A minibinder for a bacterial VapC family toxin

The target was a bacterial VapC family toxin from a type II toxin-antitoxin system, and the binder was a protein of 65 residues.

Target sequence: MGMNIVLDTNAVLYFLAGRLVDPLPLADYYISVITEIELLSYPLLNKDEETEIIAFLNDVTVLDLTKDVKKSAIYFRRHYRLKLPDALIVATAYSLKATLFTNDIKLLNIAELQVQGLVLKVES

Starting binder sequence: NNEEEELELILAEWRAERDALLEALFEEFAEGDLSDEDFREFEREVEEAFARLNEEYEAILRARQ

Backbone model:
Amino acid sequence: MGMNIVLDTNAVLYFLAGRLVDPLPLADYYISVITEIELLSYPLLNKDEETEIIAFLNDVTVLDLTKDVKKSAIYFRRHYRLKLPDALIVATAYSLKATLFTNDIKLLNIAELQVQGLVLKVES
Amino acid sequence: NNEEEELELILAEWRAERDALLEALFEEFAEGDLSDEDFREFEREVEEAFARLNEEYEAILRARQ
Repeated sequence: MGMNIVLDTNAVLYFLAGRLVDPLPLADYYISVITEIELLSYPLLNKDEETEIIAFLNDVTVLDLTKDVKKSAIYFRRHYRLKLPDALIVATAYSLKATLFTNDIKLLNIAELQVQGLVLKVES
Repeated sequence: NNEEEELELILAEWRAERDALLEALFEEFAEGDLSDEDFREFEREVEEAFARLNEEYEAILRARQ
């Protein structure tokens, strides 16, 4: 079985913008349905950006919210004082027993989950 | 420039409103013991709410071009 990785919304944006120093490792990639909705709801997406997002969405597995995800999100939201989008993403990764890729300091400190930061290119 | 600063402020307001919409929808959803069909309904409600908000902000942004 390969590695399972959940990307948070900013991690997806960094990847699409070419800001990652290293290529993403070989793995099965997942995002929450909330991330999908956030990506497609950004105002003034031009056609090239939308095409790039759609191509990315075809390469990952989008996970629906479930009863287990809801219960976990309530826990993580309260215990770590997370904003709801973050709590839902964390809960998705926890439910899947996946590694979460994120640069958010609050998420990197979650003890119940494997969490890993992304190295970004220097933007001067 | 003033146009870039104004755009960033409008987008920051959009993000705040989007997050508030998700919070409001989830609070009602979080109180229930819901079926799998209810979770899909929640996702649809979020998608619809975000689409309406997107239309509102696209109109604001276009009016300033």

The site on the toxin combined nonpolar helical residues, including Ile34, Ile37, Ile74 and Leu84, with loops at Tyr42 to Leu45 and Asp64 to Thr66. Charged residues such as Glu38, Lys70 and Arg77 lay among them. The binder covered this surface with two helices, and the loop between them met target Lys70. All structures and effects on binding described here were computed rather than measured.

The complex with the Phe26Arg mutant was predicted to be far looser than with the starting design. Phe26, in the binder's first helix, had rested against target Ile74, Leu84 and Leu88, whereas the mutant could not be placed reliably. Such a hydrocarbon patch suits an aromatic ring and presumably offered little compensation for stripping water from a charged group.

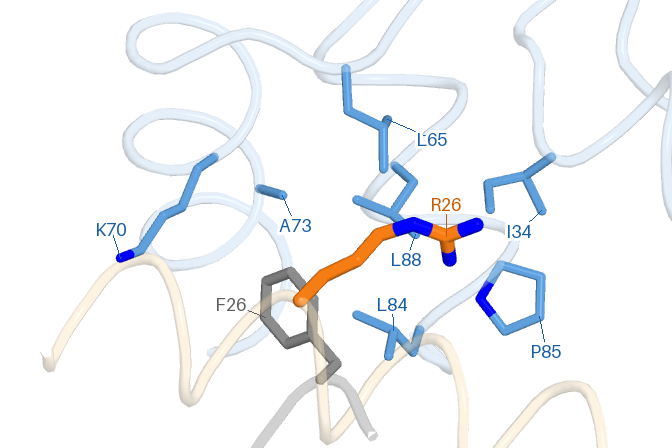
Binder Phe26Arg overlaid on the earlier design's pose, with the old side chain in gray, the new one in orange and target residues, including Lys70, Leu84 and Leu88, in blue. In every panel, a dashed line is a polar contact in that particular model; the discussion ignores those that don't recur across predictions.

The modelled interaction suffered with Arg18Ala. Arg18, also in the first helix, had lain against target Glu38, and with alanine the binding arrangement became uncertain. Truncation probably cost both that contact and a positive charge that tempered the repulsion between target Glu38 and binder Asp19.

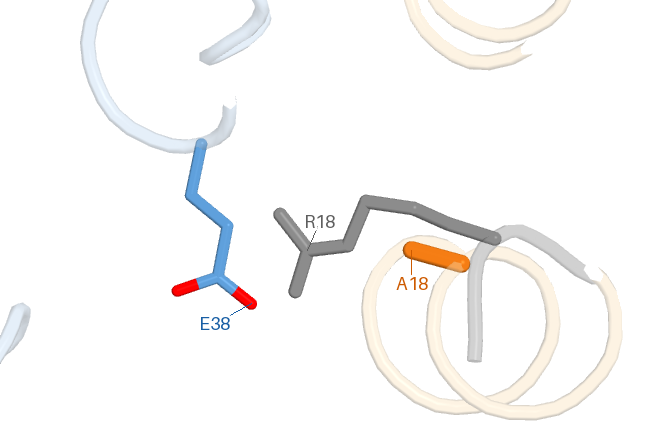
Binder Arg18Ala beside target Glu38.

For Phe26Leu/Glu43Lys/Glu47Gln, predicted affinity fell far below that of the starting design. Besides losing the ring at position 26, this mutant reversed the charge of Glu43, a second-helix residue that had contacted target Val33, Asp64 and Leu65 and hydrogen-bonded to the Leu65 backbone. Binder Glu47 had only grazed target Ile37. Lysine might have seemed a better neighbor for Asp64, but no dependable complex emerged, and the loss could not be assigned to one mutation.

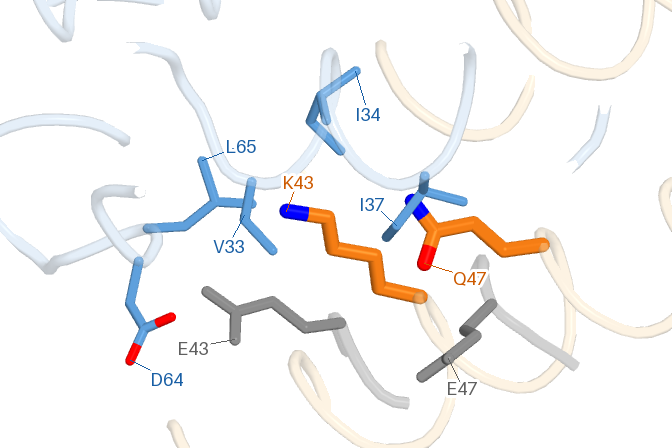
Binder Glu43Lys/Glu47Gln overlaid on the earlier pose, near target Val33, Ile37, Asp64 and Leu65.

In the model, the Asp33Thr mutant seemed to bind much less strongly than the starting design. Asp33, in the binder's loop, had made only glancing contact with target Lys70, yet the mutant had no well-defined placement. A negative charge near the target's lysines, or an influence on loop shape, may have mattered, but the contacts did not explain so large an effect.

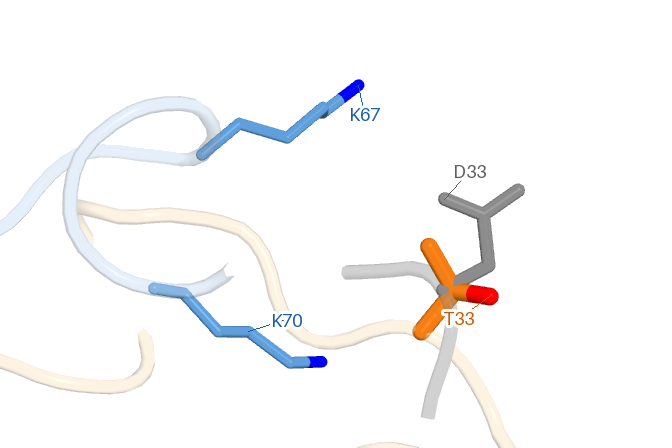
Binder Asp33Thr overlaid on the earlier pose, with target Lys67 and Lys70.

All told, the Leu11Gln/Phe39Met/Glu47Lys mutant was expected to bind about as well as the starting design, which was retained. In the second helix, Met39 preserved the phenylalanine's contacts with target Leu65, Thr66 and Lys70 but not Lys67, and Lys47 settled against target Ile37. Gln11 remained at the margin. Binder Phe26 also reached target Lys70, and binder Asp36 gained a hydrogen bond to the backbone of target Lys67. Methionine appeared to be a workable nonpolar substitute, although gains and losses may have cancelled.

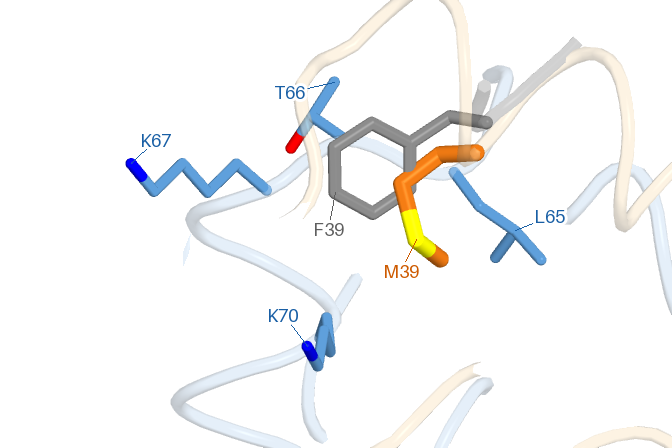
Binder Phe39Met with target Leu65, Thr66, Lys67 and Lys70.

The binder bearing Leu11Ser was predicted to form a looser complex than the starting design. Leu11, in the first helix, had only brushed target Tyr42 and Pro43, and the mutant's position on the toxin was unclear. Since glutamine had been tolerated here alongside other mutations, serine's small size or weaker preference for helices seemed a likelier cause than polarity.

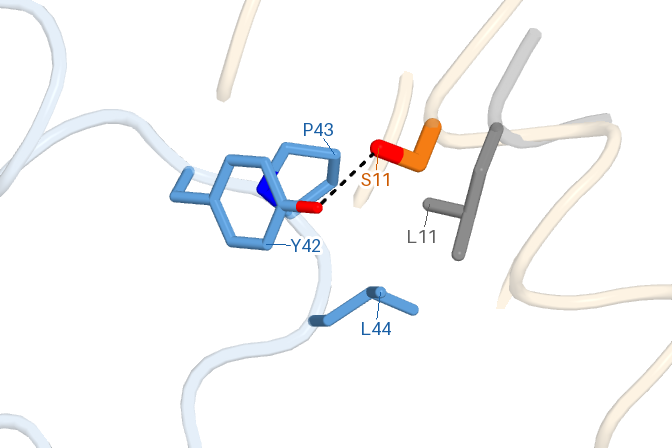
Binder Leu11Ser near target Tyr42, Pro43 and Leu44.

The computed interaction suffered greatly with Leu22Glu/Leu34Phe/Glu58Trp. Leu22, in the first helix, had nestled among target Ile34, Leu84 and Pro85. Loop residue Leu34 had skimmed target Lys67 and Lys70, while Glu58, in the second helix, had met target Pro43 and hydrogen-bonded to the Leu44 backbone. The mutant gave no reliable arrangement. A carboxylate in the nonpolar surroundings of position 22 was a plausible cause, though it was not tested alone.

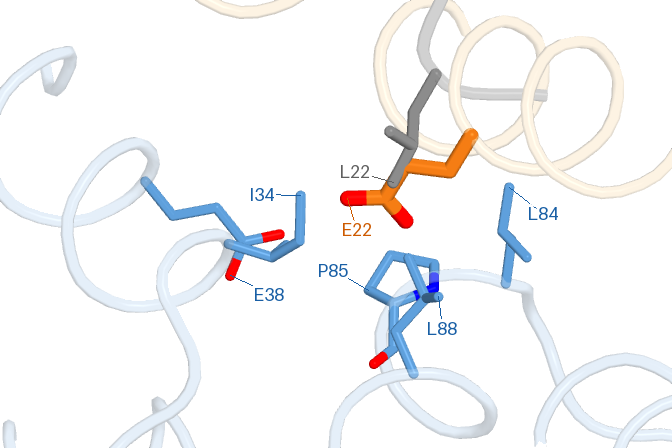
Binder Leu22Glu overlaid on the earlier pose, among target Ile34, Glu38, Leu84 and Pro85.

With Leu22Gln/Phe29Gln/Val46Gln, predicted affinity was greatly diminished from the start. Glutamine replaced Leu22, the loop residue Phe29 that had leaned on target Lys70, and the second-helix residue Val46 that had covered target Ile37. No trustworthy contacts could be assigned afterward. The combined loss of nonpolar surface probably mattered, but the share of each position was unknown.

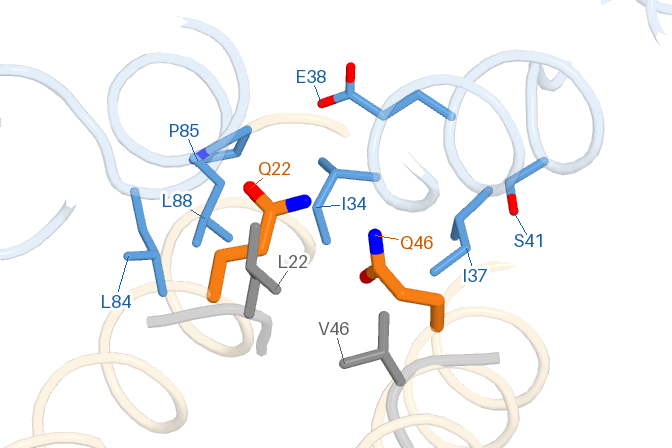
Binder Leu22Gln/Val46Gln with target Ile34, Ile37, Leu84 and Pro85.

The Leu22Gln/Glu27Leu/Ala30Leu mutant appeared in the prediction to bind far less strongly than the starting design. Binder Glu27 had scarcely reached target Arg77, and Ala30 had bonded to target Lys70 through its backbone. The mutant could not be positioned with confidence. Every mutant with a polar residue at position 22 had fared badly, suggesting a need for hydrocarbon there, although each carried other mutations.

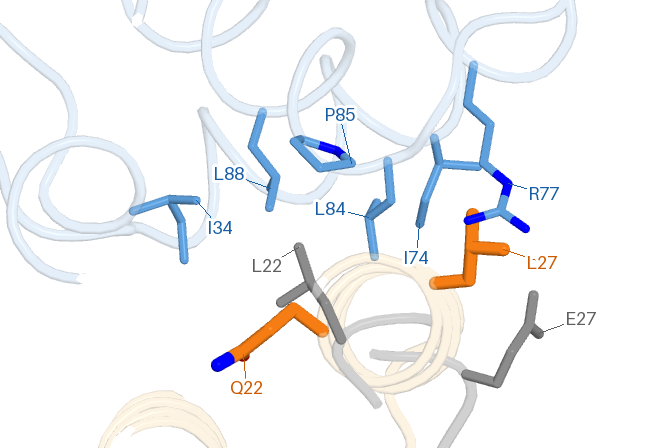
Binder Leu22Gln/Glu27Leu overlaid on the earlier pose, with target Ile34, Ile74, Arg77 and Leu84.

Overall, the Arg18Tyr mutant was predicted to bind much more weakly than the starting design. The arginine's contact with target Glu38 gave way to an ill-defined complex. As neither alanine nor a large aromatic residue could substitute, the useful property was probably positive charge on a flexible chain rather than bulk.

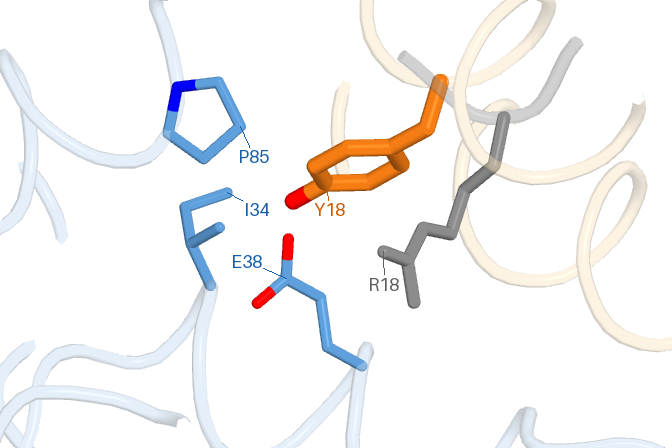
Binder Arg18Tyr overlaid on the earlier pose, near target Ile34, Glu38 and Pro85.

The complex with Glu43Gly was computed to be looser than the starting one. Glycine removed a negative charge close to target Asp64, but also the side chain that had reached the Leu65 backbone, and the binder's placement became doubtful. The lost hydrogen bond and packing, perhaps with a less stable helix, apparently outweighed any relief of repulsion.

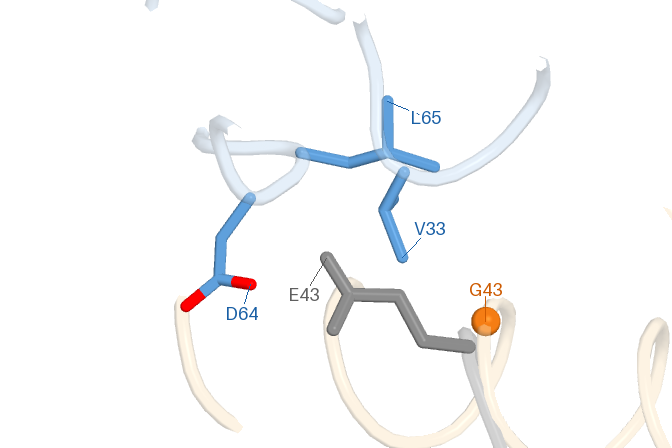
Binder Glu43Gly with target Val33, Asp64 and Leu65.

The predicted interaction benefited greatly from Asn54Gln, and this mutant became the best design so far. Asn54, in the second helix, had touched target Ser41. Glutamine kept that contact, extended to target Tyr42 and hydrogen-bonded to its backbone, although binder Glu23 lost its bond to the backbone of target Leu84. One extra methylene seemingly brought the same amide group within reach of the target's loop.

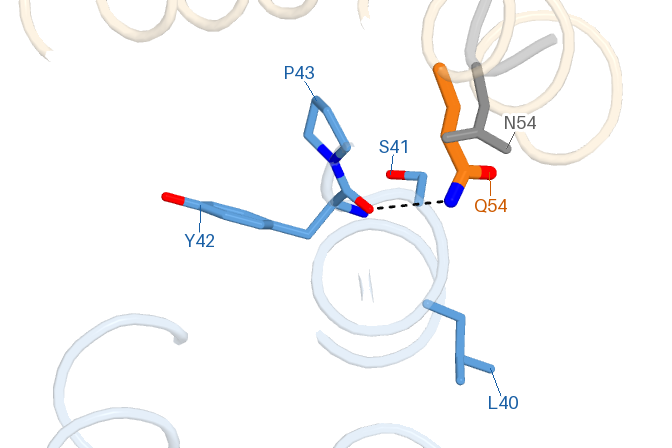
Binder Asn54Gln with target Leu40, Ser41, Tyr42 and Pro43.

On adding Glu47Arg, predicted affinity improved over the best design so far, and the mutation was carried forward. Like the glutamate in that design, arginine lay against target Ile37, but it also formed a salt bridge with target Glu36. Binder Arg40 gained a salt bridge to target Asp64 and a hydrogen bond to the Leu65 backbone, while binder Leu22 lost contact with target Ile34. The charge reversal probably matched the second helix better to this acidic flank.

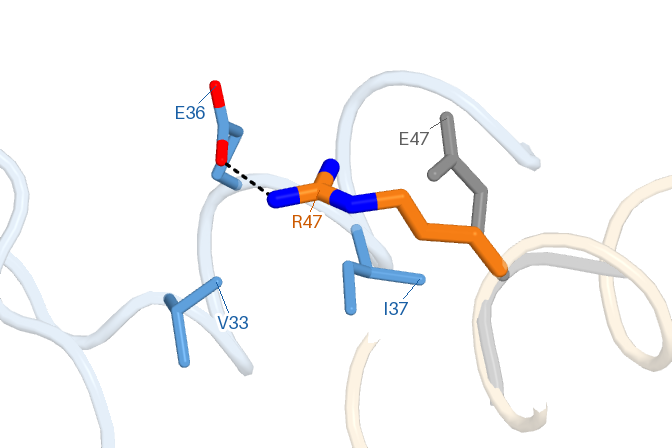
Binder Glu47Arg with target Val33, Glu36 and Ile37.

The Glu58Arg mutant seemed, as modelled, to bind more strongly than the best design so far, and replaced it. Glutamate had contacted target Pro43 and Leu44 and bonded to the Leu44 backbone. Arginine stayed against Pro43 and bonded instead to the backbones of Pro43 and Leu45, as suits a long donor facing carbonyl oxygens. Shifts elsewhere may have contributed: binder Leu7 met target Leu44 as binder Arg62 left it, binder Phe29 lay against target Lys70, and binder Asp33 paired with target Lys67.

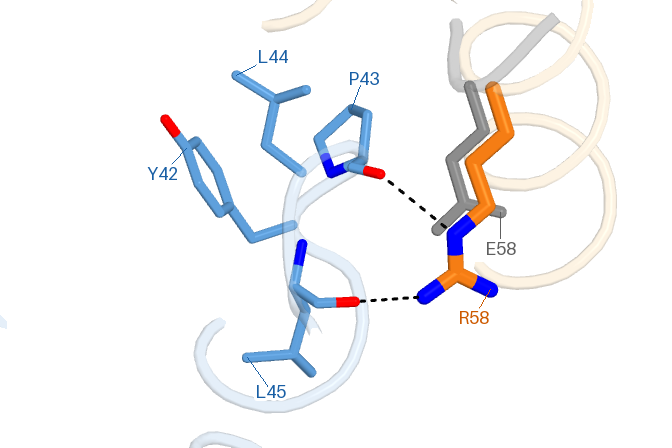
Binder Glu58Arg with target Tyr42, Pro43, Leu44 and Leu45.

All told, the Glu43Ser mutant was expected to bind far more weakly than the best design so far. The glutamate's contacts with target Val33, Asp64 and Leu65 were replaced by no dependable arrangement. Serine can form hydrogen bonds but was probably too short to reach the Leu65 backbone and, like glycine, is less suited to a helix.

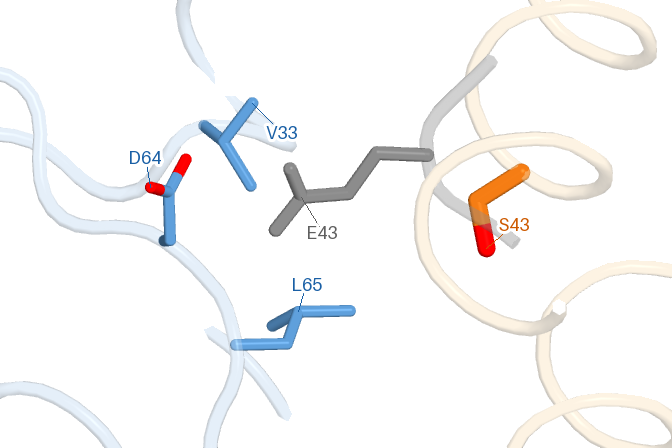
Binder Glu43Ser overlaid on the earlier pose, with target Val33, Asp64 and Leu65.

The complex with Ala30Glu/Gly32Asp/Phe50Tyr was predicted to be tighter than with the best design so far, and all three mutations were kept. Tyr50, in the second helix, retained the ring's contacts with target Ile37 and Ser41. In the binder's loop, Glu30 kept its backbone bond to target Lys70, while Asp32 gave up the corresponding bond and Glu31 gained one. Asp32 only grazed target Lys67, which lost its salt bridge to binder Asp33. A more acidic loop may have suited these lysines, but the contacts did not single out a cause.

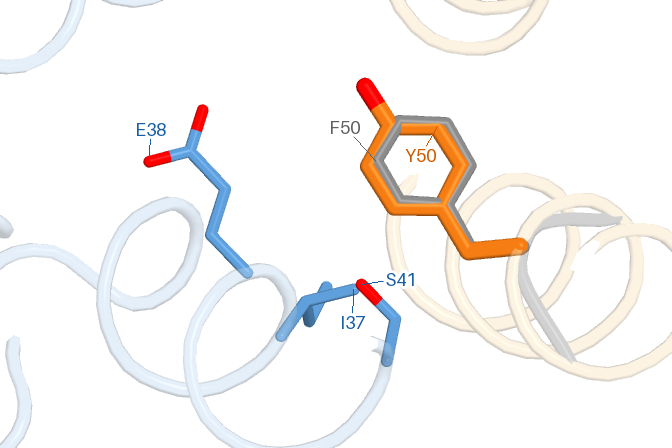
Binder Phe50Tyr with target Ile37, Glu38 and Ser41.

The modelled interaction was essentially unaffected by Leu7Tyr, which was not adopted. Leu7, early in the first helix, had touched target Leu44, whereas tyrosine found no lasting partner. Binder Arg18 meanwhile regained contact with target Glu38. The leucine's contact therefore seemed dispensable or readily offset.

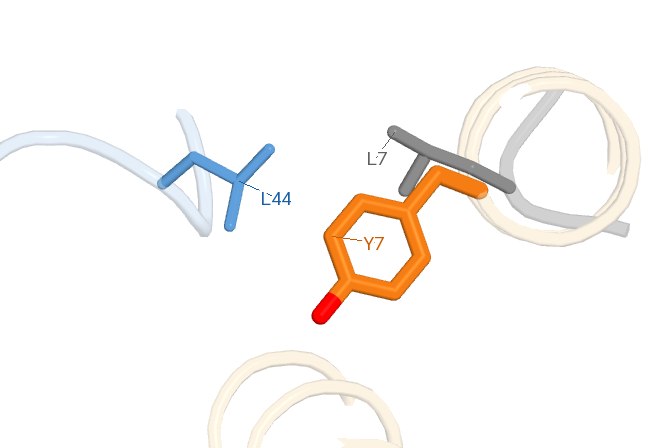
Binder Leu7Tyr near target Leu44.

For Tyr50Arg, predicted affinity dropped far below that of the best design so far. The ring had covered target Ile37 and Ser41, and the arginine mutant could not be placed reliably. Despite the nearby target Glu38, this position appeared to need the broad nonpolar face shared by phenylalanine and tyrosine.

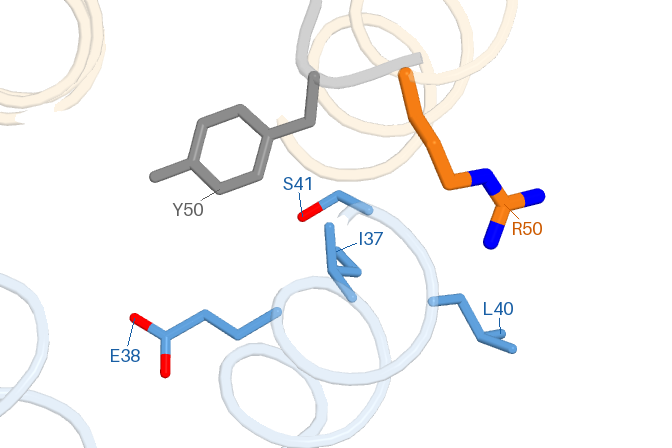
Binder Tyr50Arg overlaid on the earlier pose, with target Ile37, Glu38, Leu40 and Ser41.

The best design overall carried Ala30Glu/Gly32Asp/Glu47Arg/Phe50Tyr/Asn54Gln/Glu58Arg. It was predicted to bind far better than the starting design, with a confidently modelled interface.

Final binder sequence: NNEEEELELILAEWRAERDALLEALFEEFEEDDLSDEDFREFEREVREAYARLQEEYRAILRARQ

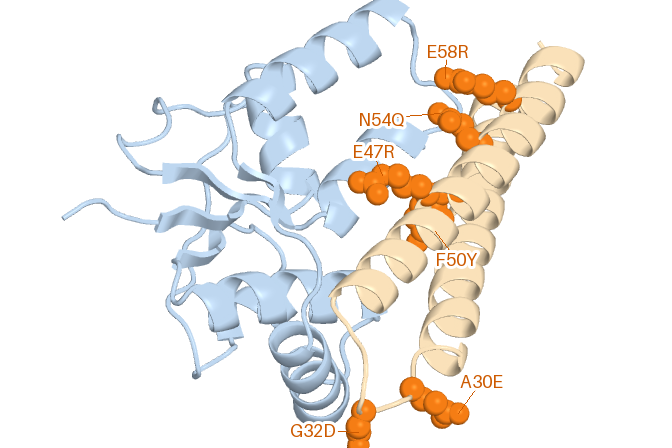
The whole final complex, with the target in pale blue, the binder in pale orange and side chains that differ from the start as orange spheres.

The predictions favored a binder with a nonpolar center: Leu22 and Phe26 against the patch around target Leu84, Phe39 or possibly methionine beside target Leu65, and Val46 and an aromatic residue at position 50 over target Ile37. Around this center they favored long polar side chains. Binder Glu43 reached the backbone of target Leu65, Gln54 and Arg58 reached the target backbone between Leu40 and Leu45, and Arg47 paired with target Glu36. They also favored keeping binder Arg18, although its direct contact did not persist in the final design, and an acidic loop that retained Asp33 and presented its backbone to target Lys70. The changes to avoid, by the same predictions, were arginine in place of the rings at positions 26 and 50, very short side chains at positions 11 and 43 and, on evidence from combined mutations only, a polar residue at position 22.